# Tuning a Minibinder Against a MarR-Type Protein

Our starting design is a helical minibinder of 69 residues, and how it sits on its target is uncertain: the modelling cannot place it reliably. That target is an HTH marR-type domain-containing protein from Actinomycetota, possibly just one domain of it. All structures and binding effects here are computed, and none is measured.

Target sequence: MHTHLMQVHLMTLHKIHVHAILGRVSDVAEEDLLREWHDLSTRHAAVFGRLECRLQERHGLGVTEFEALERLVTCVVGKCRAADLTEVVHLSQSATSRLVARLEREGLVQRALCESDRRGIFVVVTDEGRRRYEEAKPTHRATLEETLTIDA

Starting binder: SLSEKEKEEAFLMVQSKQTAKYAYKFFGGSKEKLRKVLEFLKNNIPEDATGDQRDMFEDLIEQIEELLS

The two are predicted to dock like this:
């Protein structure tokens, strides 16, 4: 028992040292990183796909639409800059702009110029957007629980 | 052109919101291969794609177009 954590630590350091000596550390480490990244991407896509299916079927909302609404609803004043949405939805600025335009056409958000902040455009959730978010939230949470804690 | 495995990986990149820089590296740093990926994605957006799914395709497509320009 006294050597278990030390043995695991030593094995990890030995592996790194051996690969460096053989001149293959970059190839093996890169392979491991790419595999881990690919596995993470695959799991994310599977969870995202199930969320998308259930949110669309039950509420007519995409996952990214739901995420944008969630950020807007949970902001203190019910609005945020388009750049803040980009960080939450993990899309480019141009794709986020298309998302905002789609939400606006659906009556879920509005774009506004804040007179006190001349630098930017804000996105404001509408009453309908808030209602749609609250309606979809239980489905979103239940699906996450099924995929991340029980069905995973 | 693209193998079936490469097509599957391209779809995964869309679904996982990967960048064009990641795709470029994944396909061996080849702009010729990346052009084939670009054409594949443009021609294979599902007809029943949701607005969300379409945005994800178009996001990667636009990033690849910028990288190749």

Each step makes a mutation in the current lead, the best design so far, and is judged against it.

## 1. p.Lys17Ser

Does p.Lys17Ser make this a weaker binder of the target?

Prediction: Yes, weaker. A long, positive side chain in a binder loop becomes short and neutral. Neither version can be placed reliably, so contacts cannot explain the loss. The starting design remains the current lead.

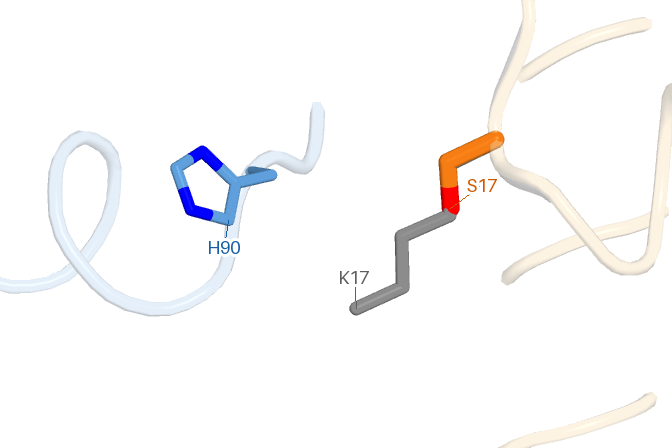
p.Lys17Ser with target His90, showing the old side chain in gray, the new in orange and the target in blue. In every panel, a dashed line is a polar contact in that particular model; the text follows the consensus of the predictions, so the two can differ.

## 2. p.Ser16Tyr

Is the p.Ser16Tyr version a better binder than the current lead?

Prediction: No, a poorer one. The mutation puts a bulky aromatic ring in the binder's first helix. With no dependable pose before or after, we cannot say what that ring meets, and we leave it behind.

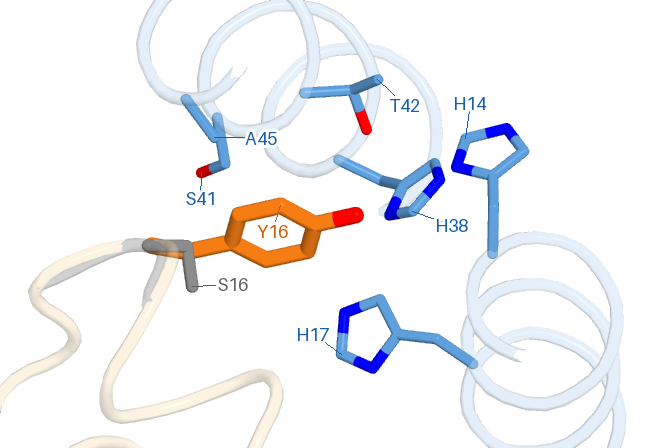
p.Ser16Tyr with target residues including His38, Ser41, Thr42 and Ala45.

## 3. p.Asp55Phe

Is the p.Asp55Phe variant a weaker or stronger partner for the target?

Prediction: Weaker, it appears. The binder's fourth helix trades a negative charge for a hydrophobic ring. The placement is still uncertain, which leaves the cause open. Asp55 stays.

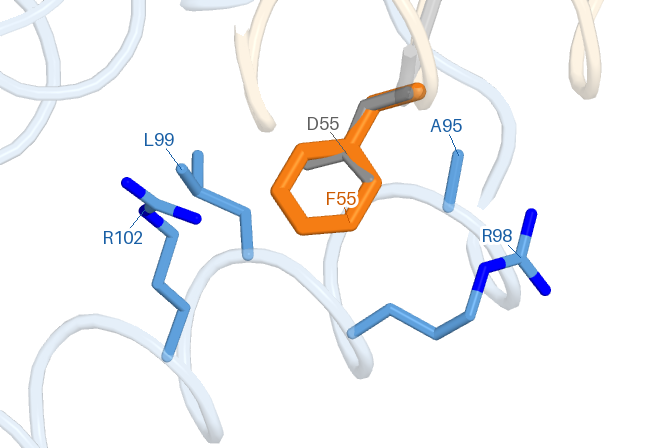
p.Asp55Phe with target Ala95, Arg98, Leu99 and Arg102.

## 4. p.Ser16Asn

Does p.Ser16Asn leave the design binding better or worse than the current lead?

Prediction: Far better, and the binder now takes a well-defined pose. From its first helix, Asn16 rests against target Ser41 and hydrogen-bonds to that residue's backbone and to target His44. An amide reaches farther than serine's hydroxyl and has separate donor and acceptor groups, which probably lets it link these partners. This becomes the current lead.

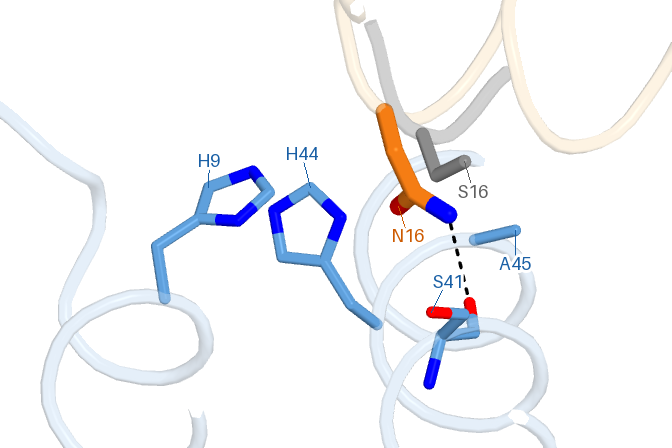
p.Ser16Asn with target residues including Ser41, His44 and Ala45.

## 5. p.Asp55Gln

Does p.Asp55Gln turn this into a better or a worse binder?

Prediction: A far worse binder. In the current lead, binder Asp55 forms salt bridges with target Arg98 and Arg102. Glutamine is polar but uncharged, and the variant loses its defined pose. Charge pairing seems to matter here, so we keep the aspartate.

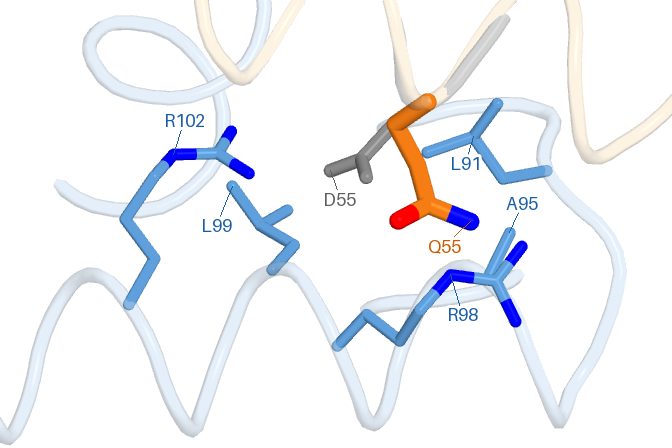
p.Asp55Gln with target residues including Arg98 and Arg102.

## 6. p.Lys17Met

Does p.Lys17Met weaken or strengthen binding?

Prediction: It weakens binding greatly. Binder Lys17 lies against target Phe48, His90 and Leu91, and hydrogen-bonds to target Thr64 and the backbone of Val89. Methionine offers a similarly long chain without the charged amine, and no reliable pose survives. Hydrophobic length alone is apparently insufficient, and lysine stays.

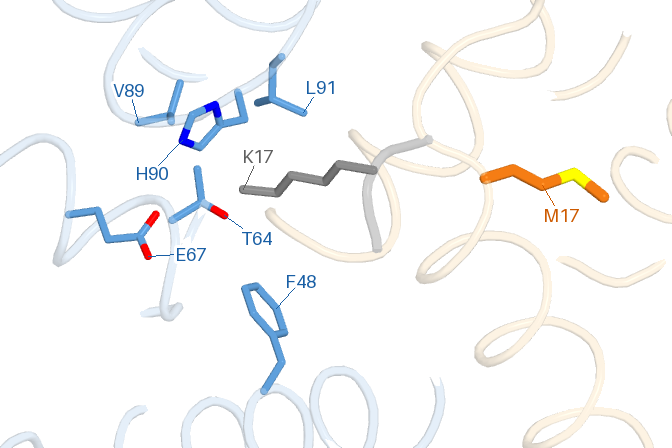
p.Lys17Met with target Phe48, Thr64, Glu67, Val89, His90 and Leu91.

## 7. p.Thr50Ser

Does p.Thr50Ser make this a weaker binder?

Prediction: No, binding is about unchanged. Thr50, in a binder loop, hydrogen-bonds to target Glu52 and leans on target Gln56. Serine keeps the hydrogen bond but loses the packing, suggesting that threonine's methyl group adds little. The current lead stands.

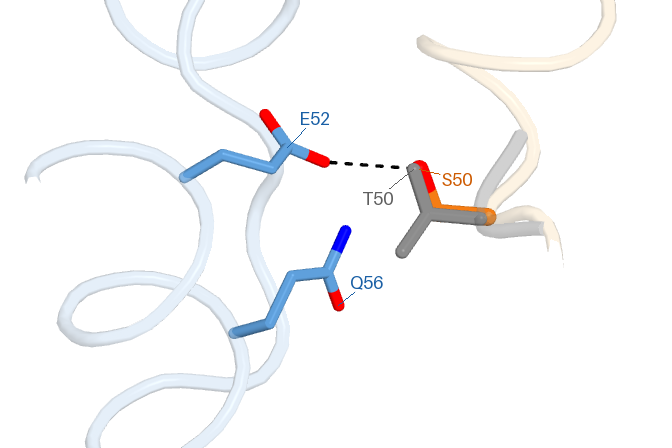
p.Thr50Ser with target Glu52 and Gln56.

## 8. p.Lys17Glu

Is the p.Lys17Glu version a better binder than the current lead?

Prediction: No, a much poorer one. With the charge reversed, the binder can no longer be placed with confidence. Glutamate cannot donate a hydrogen bond to the backbone of target Val89 as lysine does, and nearby target Glu67 may repel it. We discard the mutation.

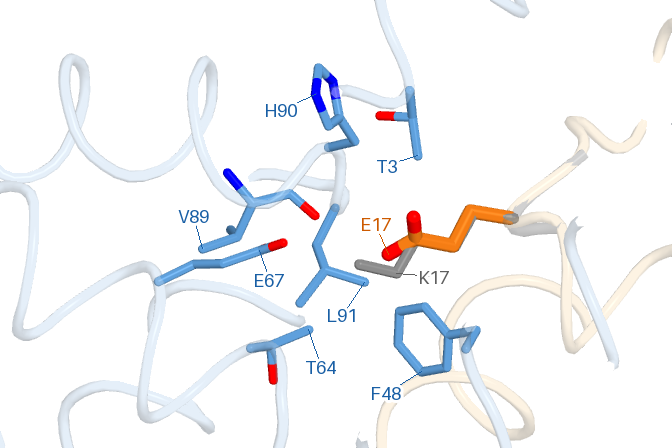
p.Lys17Glu with target residues including Thr64, Glu67 and Val89.

## 9. p.Glu65Arg

Is the p.Glu65Arg variant a weaker or stronger partner?

Prediction: Apparently neither. At this position in the binder's fourth helix, neither side chain makes lasting contact with the target. That probably explains why a charge reversal is tolerated here. The mutation is not carried forward.

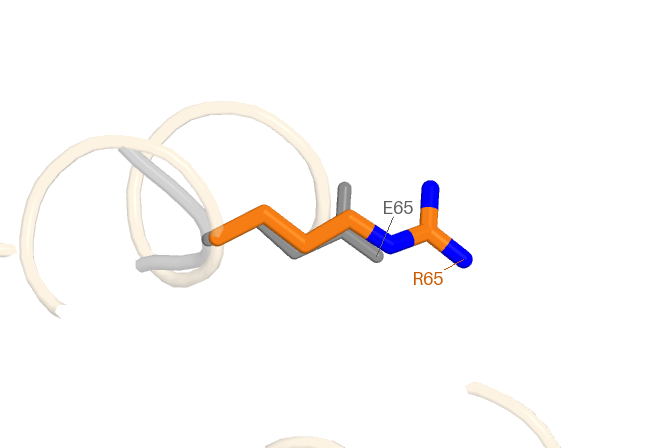
p.Glu65Arg, with no target residue near enough to draw.

## 10. p.Leu12Gln

Does p.Leu12Gln leave the design binding better or worse?

Prediction: Worse. Leu12, in the binder's first helix, only grazes target His38, Ser41, Thr42 and Ala45. Glutamine hydrogen-bonds to target Thr42 and presses against it and Ala45. Binder Gln15 and Asn16 also gain hydrogen bonds to the backbone of target Ala45.

These added contacts do not explain the loss, although stripping water from an amide may cost more than they repay. Leucine stays.

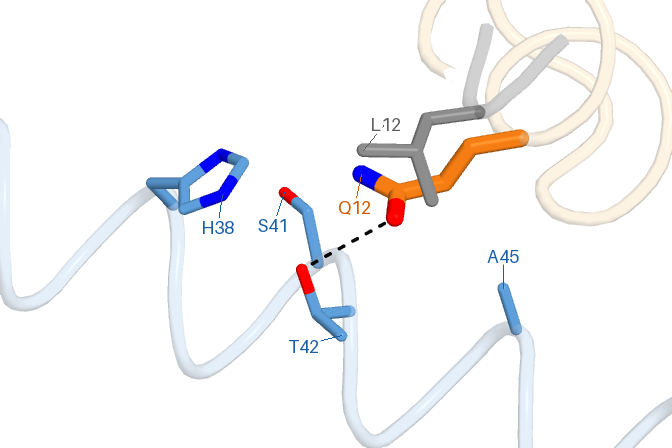
p.Leu12Gln with target His38, Ser41, Thr42 and Ala45.

## 11. p.Lys17Tyr

Does p.Lys17Tyr make for a better or a worse binder?

Prediction: A much worse binder. A ring might seem a good neighbour for target Phe48 and His90, yet the pose becomes uncertain. Serine, methionine, glutamate and tyrosine all fall short at binder position 17, suggesting that the site favors a positive charge on a long, flexible chain. We keep lysine.

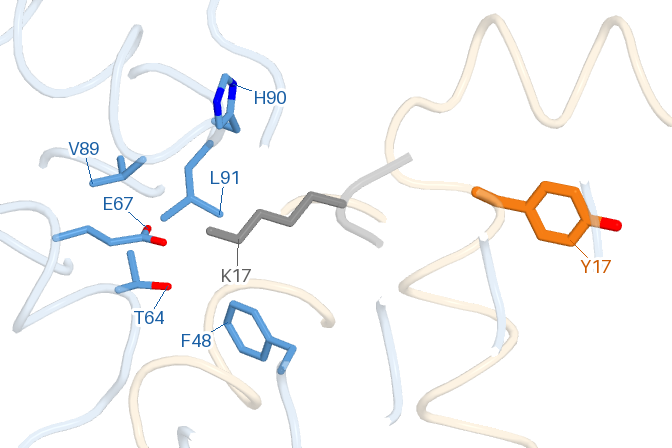
p.Lys17Tyr with target residues including Phe48, His90 and Leu91.

## 12. p.Gly51Gln

Does p.Gly51Gln weaken or strengthen binding?

Prediction: It strengthens binding. Gly51, in the binder's fourth helix, makes a backbone hydrogen bond to target Arg102, whereas glutamine packs against that arginine. Nearby, binder Thr50 gains packing against target Glu52. Binder Asp52 gains a hydrogen bond to target Thr64 and loses one to the backbone of target Glu65.

The extra packing may help, as may glutamine's greater preference for a helix. Gln51 joins Asn16 in the current lead.

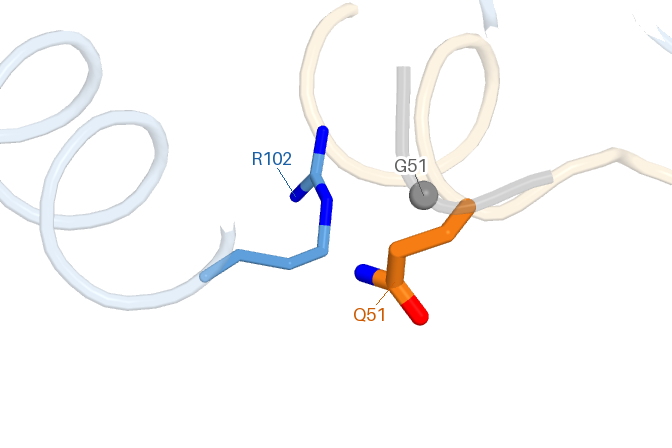
p.Gly51Gln with target Arg102.

## 13. p.Asn16Ser

Does p.Asn16Ser make this a weaker binder?

Prediction: Yes, far weaker. Serine at binder position 16 touches target Ser41 but lacks asparagine's hydrogen bonds to the Ser41 backbone and target His44. A new hydrogen bond from binder Gln18 to target Ser41 evidently does not compensate. The reversal supports our reading of step 4, and Asn16 stays.

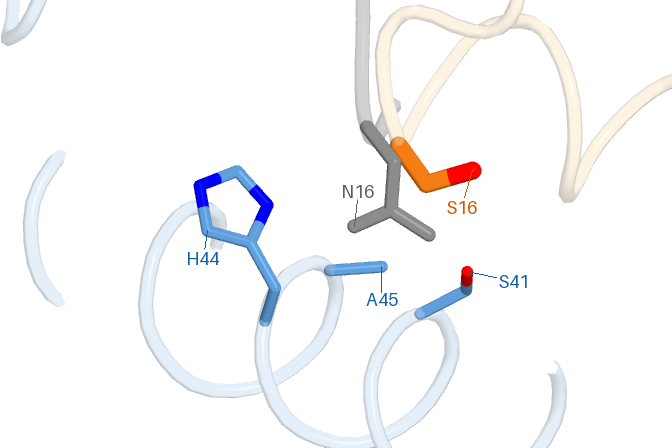
p.Asn16Ser with target Ser41, His44 and Ala45.

## 14. p.Asp52Thr

Is the p.Asp52Thr version a better binder than the current lead?

Prediction: Yes, it is the better binder. Asp52, in the binder's fourth helix, is well connected. It forms a salt bridge with target Arg102, hydrogen-bonds to target Thr64 and the backbones of Val63 and Thr64, and touches target Gly62. However, it also presses against the target's negatively charged Glu52.

Threonine instead hydrogen-bonds to that glutamate and nestles against it and target Phe48 and Thr64. Elsewhere, binder Lys17 loses its hydrogen bond to target Thr64, while binder Thr50 and Gln53 lose packing against target Gln56 and Glu52, respectively. Relief from repulsion, together with the new contacts, plausibly outweighs these losses. Thr52 enters the current lead.

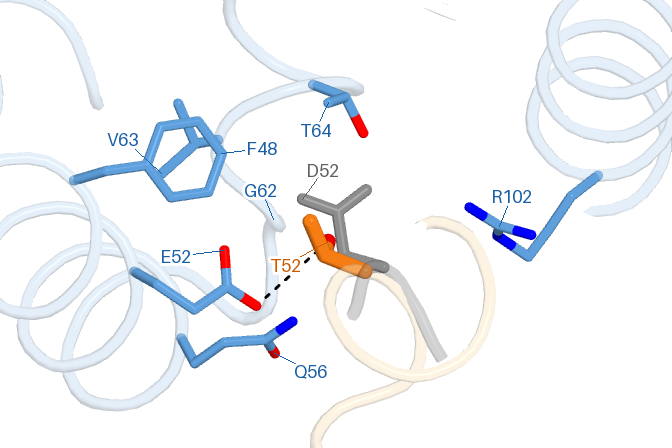
p.Asp52Thr with target residues including Phe48, Glu52, Thr64 and Arg102.

## 15. p.Asp55Ser

Is the p.Asp55Ser variant a weaker or stronger partner?

Prediction: Much weaker, it appears. Serine cannot replace the salt bridge from binder Asp55 to target Arg102, and the pose is no longer dependable. Like phenylalanine and glutamine, it lacks a negative charge, which is the likely common cause. Aspartate remains.

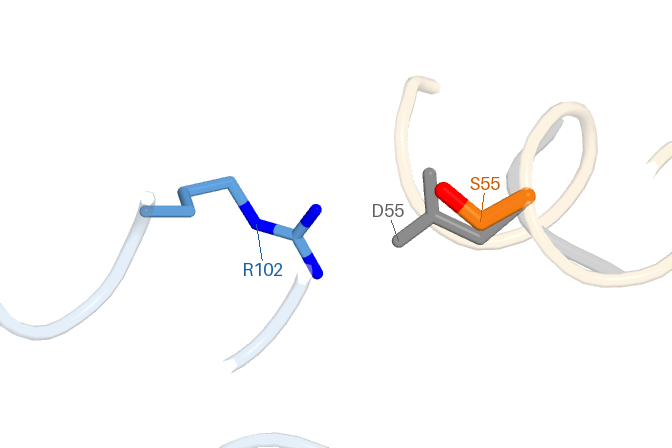
p.Asp55Ser with target Arg102.

## 16. p.Val37Ile

Does p.Val37Ile leave the design binding better or worse?

Prediction: Neither; binding looks about equal. The side chain, in the binder's third helix, grows by one carbon, and neither version keeps in contact with the target. The current lead retains valine.

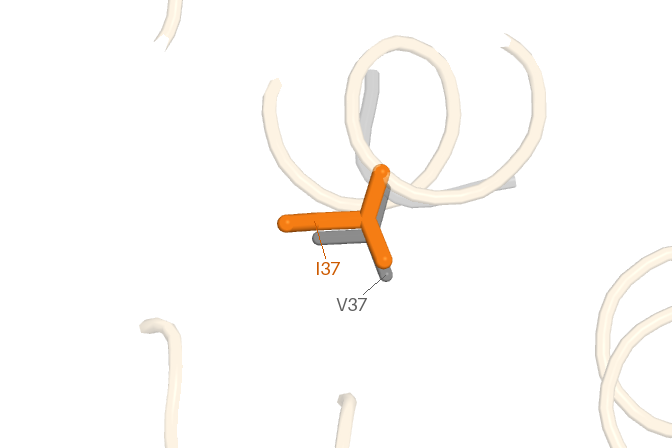
p.Val37Ile, with no target residue near enough to draw.

## What does this target want from a binder?

The best design overall is p.Ser16Asn + p.Gly51Gln + p.Asp52Thr. It has a confidently modelled interface and is predicted to bind far better than the start.

Final binder: SLSEKEKEEAFLMVQNKQTAKYAYKFFGGSKEKLRKVLEFLKNNIPEDATQTQRDMFEDLIEQIEELLS

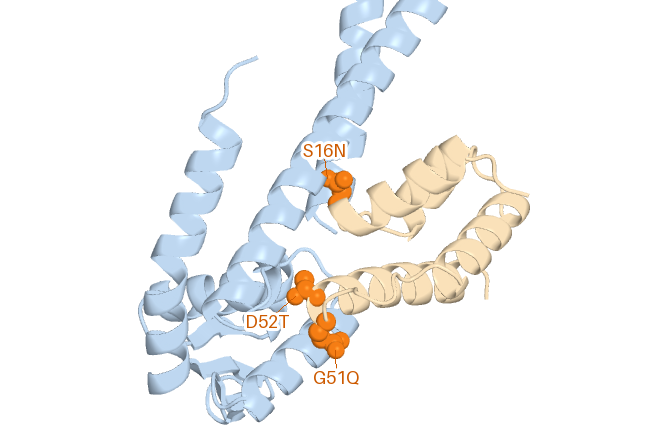
The final complex, with the target in pale blue, the binder in pale orange and the mutated side chains as orange spheres.

The predictions favor three anchors on the binder. Position 16 suits asparagine, whose amide links the target's Ser41 backbone and His44. Position 17 suits lysine, which in the final model lies along target Phe48, His90 and Leu91, hydrogen-bonds to the Val89 backbone and forms a salt bridge with Glu67. Position 55 suits a negative aspartate facing target Arg102.

Around these anchors, the predictions favor glutamine at binder position 51, against target Arg102, and neutral threonine at position 52, beside target Phe48 and Glu52. Other modelled contacts, including binder Met56 with target Phe48, binder Asp59 with target Ser92 and binder Glu62 with target Arg98, remain untested by mutation.

The predictions argue against removing the charges at binder positions 17 and 55, putting serine or tyrosine at 16, or leaving an acid at 52. They also prefer leucine to glutamine at binder position 12, a reminder that added contacts need not improve predicted binding.